Nanobody design against a Sphingomonadales carrier domain-containing protein

The target is a carrier domain-containing protein from Sphingomonadales.

Target sequence: MDGRSGRGRSRHPHSAGPLPISPPPPNAAPIIRIWNGEKDGVATKQTADQAVRQVLGDTLGLSAERVAAFDADTPLFGALPELDSMAVAGVLTELEDRLGILIEDDEVDGDMLETFGALTDFVAARMPG

Starting nanobody, numbered sequentially rather than by an antibody scheme: EVQLVESGGGLVQPGGSLTLSCAASGFPFPVPIMAWYRQAPGKKRELVAGIFINTGENYADSVKGRFTISRDNAKNSVYLQMNSLRAEDTAVYYCAAITSAEKKSSRLTLYWGQGTLVTVSS

Modelled complex:
């Protein structure tokens, strides 16, 4: 029996969100995959943006509204009192954990933390793809 | 074996100056973030100043304009120039390093020195 109706039986933890209703038809493939060709760079940047917002909010205790208002020019280190040198370690560790990226010690400096945009660019450059 | 060794503490009159030094050894070189914290009697430890390996510094509001943090990356050392000292600056000052324990690890960990006492008193 396919796991559709018996979704509770899935021993295998593959993204139990049930199978996608149907595999996307190849050539009617979602316009998002082929036509837009949302280049890996664009999708990676949006993923980095979302992750950085979430990590900043979670790690620094900022409200969802406050982090949603950040833009590329929003100053961070030196301007955001919650982001001191100790908080930086927590932020970078969470980014590594959530995104599966590696941030080496010699890559850490104030330039990459100067603005929200600088941090998202830094993260996007290290994401797989 | 990792070590942080502070020095330069002592007794100084209000308005005076001191320079604290901290030498880090046994860490992966270079250490990306070094900092000074302080703990006054009966208070919790607080950040005084932090500095990145290349650029970027931050200071507690209570010391801005009076204290300057700097570092010598070749020696893995950090310094705190304290000017215009006040009685409320009396504390044990701790050097801190925020870095990986091993070269292959990406987990930043906070390491402490043993502290050096600064007393500002007439």
């Amino acid at each position: 029996m396919d796991g559709r109706s018996g979704r509770g039986r899935s021993r295998h933890p593959h993204s139990a969100g049930p199978l996608p209703i149907s595999p996307p038809p190849p050539n009617a493939a979602p316009i998002i995959r082929i036509w837009n060709g949302e280049k890996d760079g664009v999708a990676t940047k949006q993923t980095a943006d979302q992750a950085v917002r979430q990590v900043l909010g979670d790690t620094l205790g900022l409200s969802a509204e406050r982090v949603a208002a950040f833009d590329a020019d929003t100053p961070l280190f030196g301007a955001l009192p919650e982001l001191d040198s100790m908080a930086v370690a927590g932020v970078l560790t969470e980014l590594e954990d959530r995104l599966g990226i590696l941030i080496e010690d010699d890559e850490v400096d104030g330039d990459m933390l100067e603005t929200f945009g600088a941090l998202t660019d830094f993260v996007a450059a290290r994401m797989p793809g | 074996e990792v070590q942080l060794v502070e020095s330069g503490g002592g007794l100084v009159q209000p308005g005076g100056s001191l320079t604290l030094s901290c030498a880090a050894s046994g860490f992966p070189f270079p250490v990306p973030i070094m900092a000074w914290y302080r703990q006054a009697p009966g208070k919790k430890r607080e950040l005084v100043a932090g500095i990145f390996i290349n650029t970027g510094e931050n200071y507690a509001d209570s010391v801005k304009g009076r204290f300057t943090i700097s570092r010598d990356n070749a020696k893995n050392s950090v310094y705190l120039q304290m000017n215009s000292l006040r009685a409320e600056d009396t504390a044990v000052y701790y050097c801190a390093a925020i870095t990986s324990a091993e070269k292959k690890s990406s987990r930043l960990t906070l390491y402490w020195g043993q502290g050096t006492l600064v007393t500002v008193s007439s």

Every structure and outcome described here is computed, not measured.

Trial 1 changes the binder's G to R at position 50, E to I at position 57 and I to R at position 98. The predicted verdict is detrimental. In the starting design, I98 in CDR3 rests against target S85, while G50 and E57 in CDR2 make little or no contact. The variant has no reliable pose, so the loss cannot be traced to any one mutation.

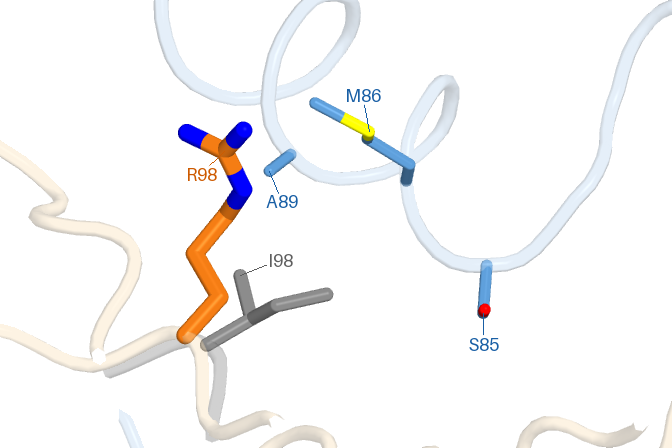
I to R at position 98, overlaid on the earlier pose, with the old side chain gray, the new one orange and target S85, M86 and A89 blue. The close-ups each come from a single predicted structure, whose polar contacts are dashed; some don't hold up in repeat predictions, and the text doesn't count them.

Trial 2 changes R to G at position 107, in CDR3, and the model reports improved binding. The arginine forms a salt bridge with target D97, whereas the glycine hydrogen-bonds through its backbone to target E96. A small, flexible residue may let the loop settle against this helix well enough to outweigh the lost charge pair. This variant becomes the running best.

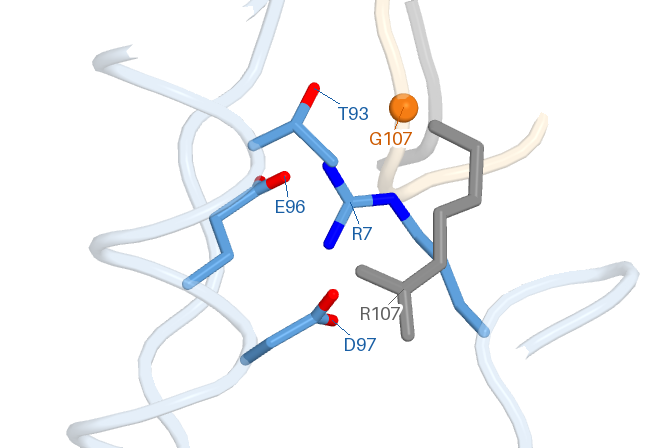
R to G at position 107, with target T93, E96 and D97.

Trial 3 changes N to D at position 58, in CDR2. Predicted affinity is similar to that of the running best. The two side chains are nearly the same shape and both lie against target F77, so the added charge seems to matter little in this pose. The mutation is not kept.

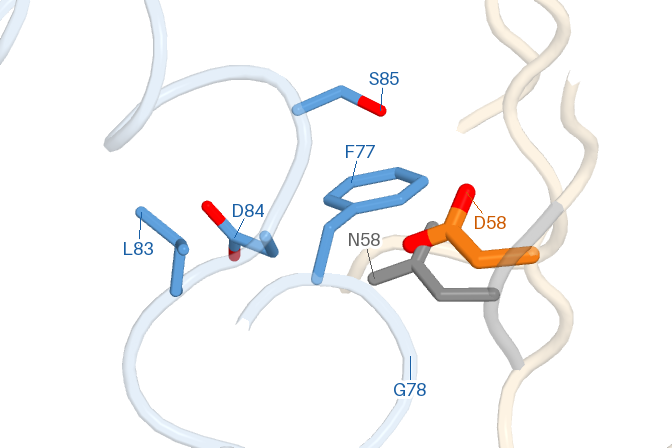
N to D at position 58, with target F77, D84 and S85.

Trial 4 changes L to P at position 108, and the modelled bond with the target is far weaker than in the running best. The CDR3 leucine sits against target A89, and with proline the binder cannot be placed with confidence. Proline shortens the side chain and restricts the backbone, which this version of the loop may not accommodate.

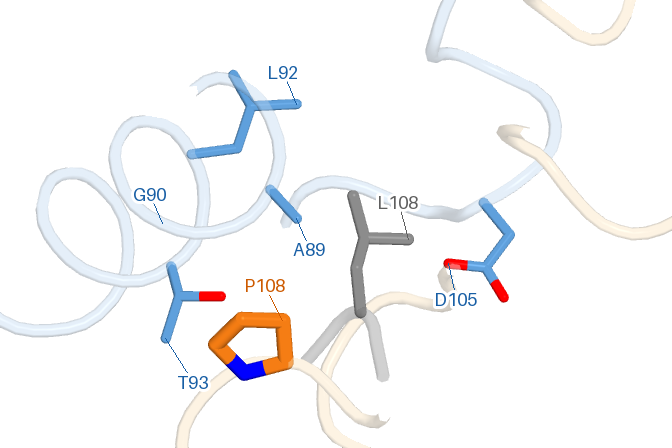
L to P at position 108, with target A89, G90, L92 and T93.

Trial 5 combines N to G at position 54, N to D at position 58 and A to R at position 101. Predicted binding deteriorates. Beforehand, binder N54 touches target D109 and makes a backbone hydrogen bond to it, N58 meets target F77, and A101 has no stable partner. No dependable pose emerges afterwards. Losing the N54 side chain is a plausible cause, but it is not tested alone.

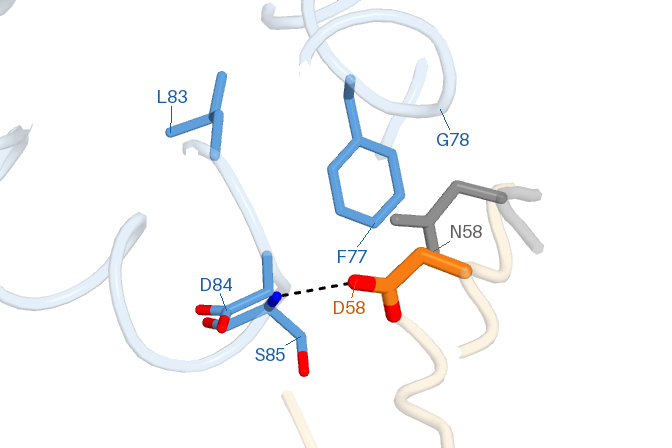
N to D at position 58, shown with target F77, G78, D84 and S85.

Trial 6 changes F to L at position 52, G to S at position 56 and L to P at position 108. The computed effect is harmful. Binder F52, in CDR2, nestles among target F77, V108, D109, G110 and L113, while G56 only grazes that patch. The variant's pose is uncertain. Leucine may fill the patch less well than an aromatic ring, but the proline, already damaging alone, could account for the loss.

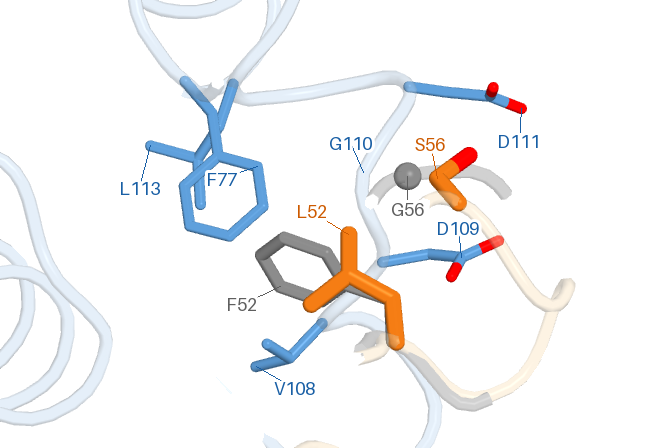
F to L at position 52 and G to S at position 56, overlaid on the earlier pose, with target F77, V108, G110 and L113.

Trial 7 changes P to Y at position 32, I to R at position 53 and G to N at position 107. The model reports severely impaired binding. In the running best, P32 in CDR1 lies against target D105 and V108, I53 brushes target V108 and D109, and G107 bonds to target E96. All three replacements are larger and might crowd the interface, but there is no trustworthy pose to confirm this.

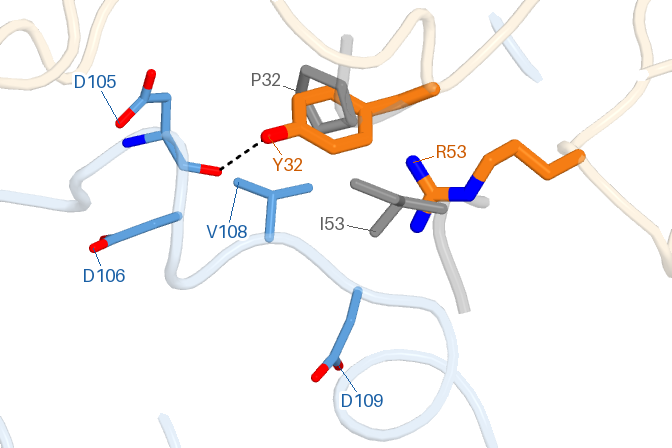
P to Y at position 32 and I to R at position 53, with target D105, D106, V108 and D109.

Trial 8 changes A to R at position 101, and expected affinity is about level with the running best. Neither residue holds a contact from this CDR3 position. The pose shifts and binder I98 picks up target A89, with no clear net benefit, so the alanine stays.

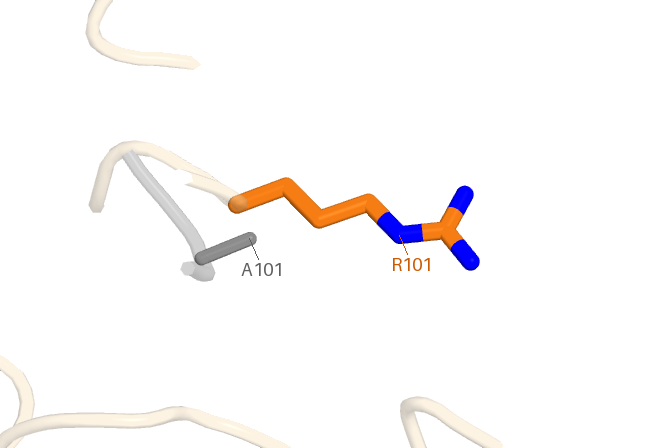
A to R at position 101, with no target residue near enough to draw.

Trial 9 changes E to T at position 57, and the predicted bond with the target is weaker than in the running best. Binder E57 only skims target F77 and G78, and the threonine variant has no reliable placement. These contacts do not explain the loss.

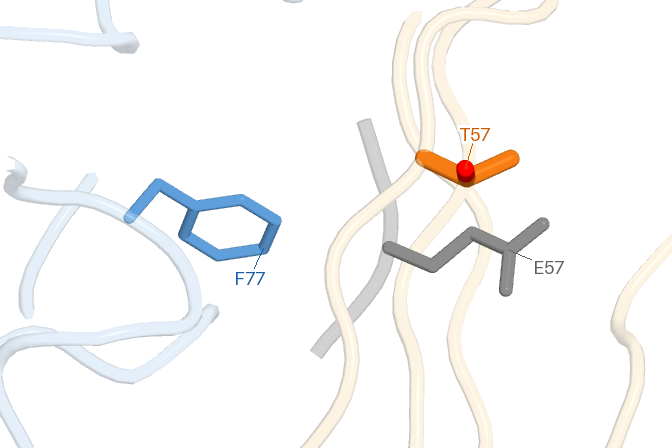
E to T at position 57, with target F77.

Trial 10 combines N to D at position 58, S to I at position 100 and L to P at position 108. Predicted binding improves greatly over the running best, and the pose shifts. Binder I100 gives up the serine's side-chain hydrogen bond to target D105 but keeps the backbone one, and it reaches a largely nonpolar patch of target A89, L92, T93, I103 and V108. Binder A101 adds another backbone bond to D105.

Binder D58 still meets target F77 and now hydrogen-bonds to the side chain and backbone of target S85, despite lying close to the like charge of target D84. Binder P108 spreads over target A89, G90 and T93, where leucine met only A89. Meanwhile, binder I33 loses target V88 and V108, and I98 leaves S85. Since the aspartate alone is neutral and the proline alone is very harmful, burying the isoleucine may favor a pose that suits them both, though it is never tested by itself. All three mutations are carried forward.

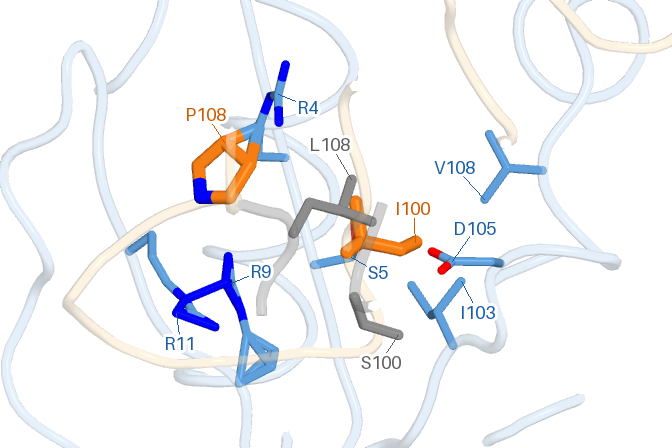
S to I at position 100 and L to P at position 108, with the old binder overlaid on the new pose, and target residues including I103, D105 and V108.

Trial 11 changes G to S at position 50, and the predicted verdict is strongly detrimental. The glycine hardly reaches target S85, while the serine hydrogen-bonds to it. However, the pose moves, and binder N54 and T55 lose their backbone bonds to target D109. New packing of N54 against D109 and of binder F29 against target D105 does not compensate. A side chain here may push CDR2 out of register, which would also fit the arginine in trial 1.

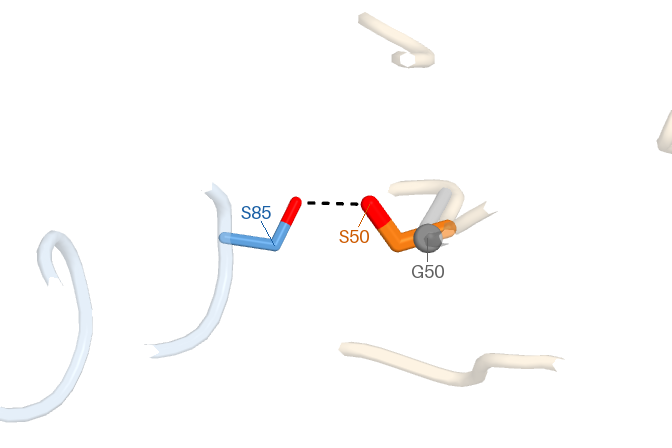
G to S at position 50, with target S85.

Trial 12 changes V to R at position 31, N to G at position 54 and G to S at position 56. The model returns much poorer binding, without a dependable pose. Of the original residues, only N54 has a firm contact, its backbone bond to target D109. Moving a glycine from position 56 to 54 may alter the CDR2 turn that presents this bond, although the mutations are not separated.

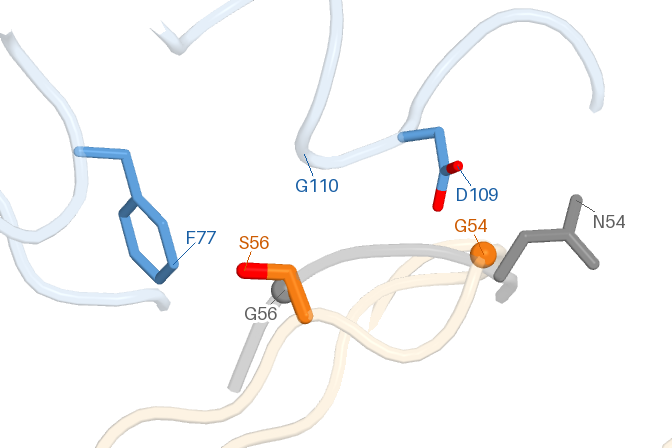
G to S at position 56 and N to G at position 54, overlaid on the earlier pose, with target F77, D109 and G110.

Trial 13 changes F to R at position 52, I to Q at position 100 and A to Q at position 101. Computed affinity is far lower than that of the running best. Binder F52 covers the patch around target F77 and L113, I100 covers the one around target L92, and A101 bonds to target D105. The variant cannot be placed reliably. Charged or polar groups probably suit these greasy surfaces poorly, though each mutation's share is unknown.

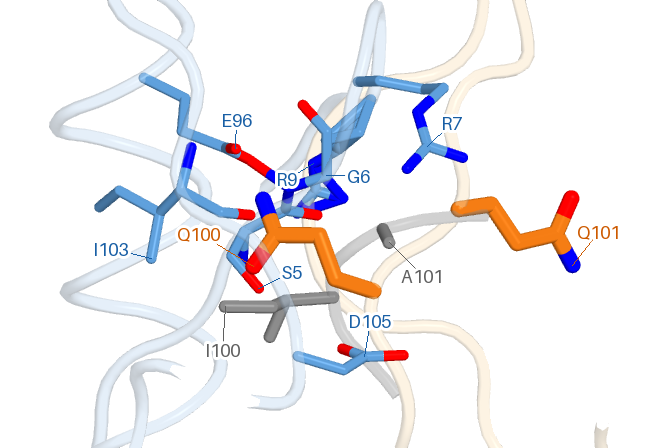
I to Q at position 100 and A to Q at position 101, overlaid on the earlier pose, with target E96, I103 and D105.

Trial 14 changes N to L at position 54, I to V at position 98 and S to G at position 106. The modelled bond is far weaker than in the running best. There, binder N54 bonds to target D109, I98 leans on target M86, and S106 has no lasting contact. With the new pose unresolved, a nonpolar leucine beside an acidic loop and a shorter reach toward M86 are only possible explanations.

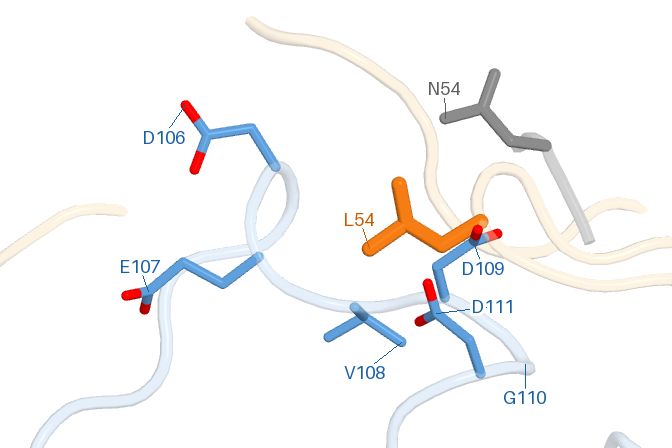
N to L at position 54, overlaid on the earlier pose, with target D106, D109 and D111.

Trial 15 changes I to L at position 98, K to S at position 103 and S to G at position 106. Predicted binding declines. Binder L98 keeps target M86 and adds A89, and position 106 stays out of contact, but S103 cannot replace the lysine's salt bridge with target D97. As the pose shifts, binder I100 loses target T93 and V108, and P108 loses target G90. Both the missing charge pair and the looser packing may contribute.

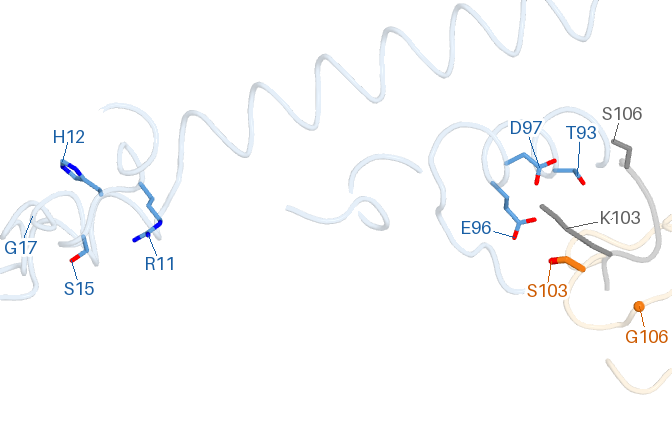
K to S at position 103 and S to G at position 106, with target T93, E96 and D97.

Trial 16 changes A to R at position 101, G to Y at position 107 and P to G at position 108. The computed verdict is unfavorable. Binder R101 retains the backbone bond to target D105 and gains a salt bridge with target E96, but Y107 finds no partner and G108 loses the proline's contacts with target A89, G90 and T93. In the shifted pose, binder F29 and Y37 gain contacts while I100 leaves T93. Lost packing along the helix may outweigh the new salt bridge.

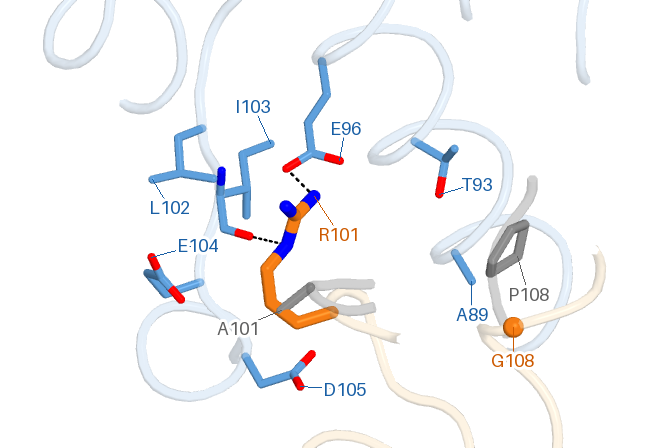
A to R at position 101 and P to G at position 108, with target A89, T93, E96 and D105.

Trial 17 changes V to R at position 31, I to N at position 53 and T to V at position 99. The model reports improved binding. Binder N53 hydrogen-bonds to the backbone of target D106, where isoleucine made only glancing contacts nearby. Binder R31 just reaches target D105 and D106, and V99, like the threonine, only brushes D105. The pose adjusts so that binder P30 meets D106, I33 takes over target V108 from P32, and N54 adds a hydrogen bond to target D109. Polar and positive groups seem to suit this acidic stretch, but no mutation is isolated. All three enter the running best.

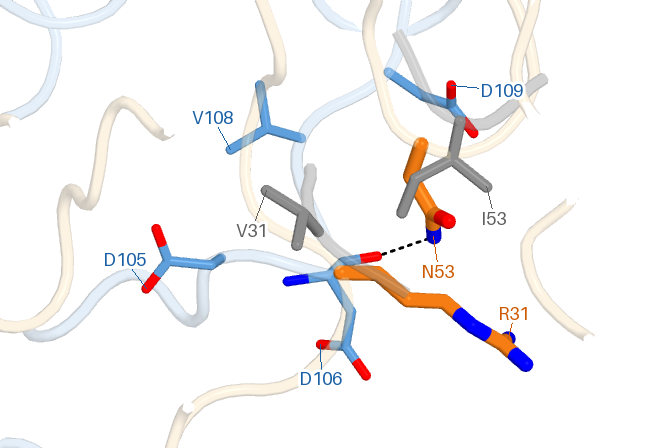
I to N at position 53 and V to R at position 31, with target D105, D106, V108 and D109.

Trial 18 changes I to M at position 98, and predicted affinity is lower than that of the running best. Methionine keeps target M86 and adds S85 and A89. Binder I33 also gains A89, while P108 loses M86. The added contacts do not account for the result, although the longer, more flexible side chain may disturb the fit around M86.

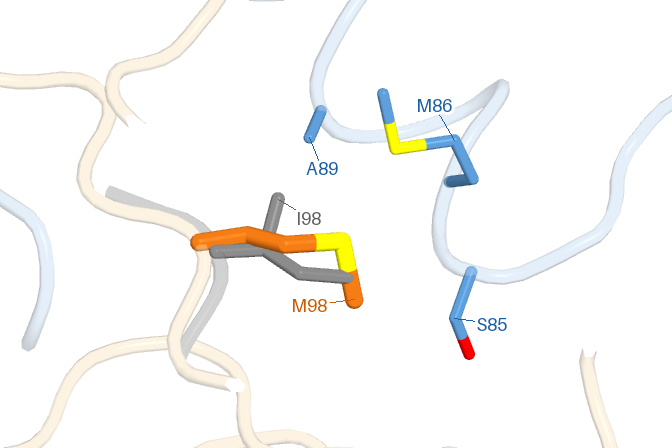
I to M at position 98, with the old binder overlaid on the new pose, and target S85, M86 and A89.

The best design overall comes from trial 17. It carries R31, N53, D58, V99, I100, G107 and P108, has a confidently modelled interface, and is predicted to bind far better than the starting nanobody.

Final sequence: EVQLVESGGGLVQPGGSLTLSCAASGFPFPRPIMAWYRQAPGKKRELVAGIFNNTGEDYADSVKGRFTISRDNAKNSVYLQMNSLRAEDTAVYYCAAIVIAEKKSSGPTLYWGQGTLVTVSS

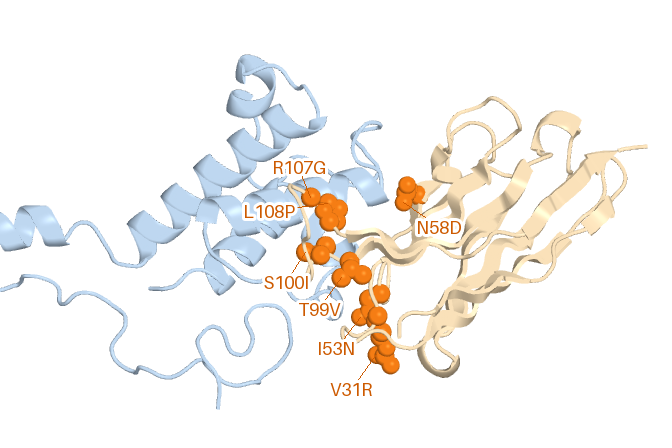
The final complex, with the target pale blue, the binder pale orange and side chains that differ from the start as orange spheres.

The predictions favor a binder with two hydrophobic anchors: an aromatic F52 against target F77, V88, V108 and L113, and an aliphatic I100 against target A89, L92, T93 and I103. Binder I98, P108 and L110 gather around target M86, with the proline favored only in the company of D58 and I100. Polar contacts surround this core. Binder N53, N54 and T55 hydrogen-bond to target D106, D109 and G110, and binder D58 to target S85. The backbone at binder positions 100 and 101 holds target D105, and a positive K103 pairs with target D97.

The predictions also favor keeping glycine at binder positions 50 and 107, glutamate at 57 and isoleucine at 98. Variants that make the anchors polar or replace N54 or K103 fare worse, though always alongside other mutations. Avoid judging a mutation by its new contacts alone, since an extra hydrogen bond or salt bridge can accompany weaker predicted binding when CDR2 backbone bonds or CDR3 packing are lost.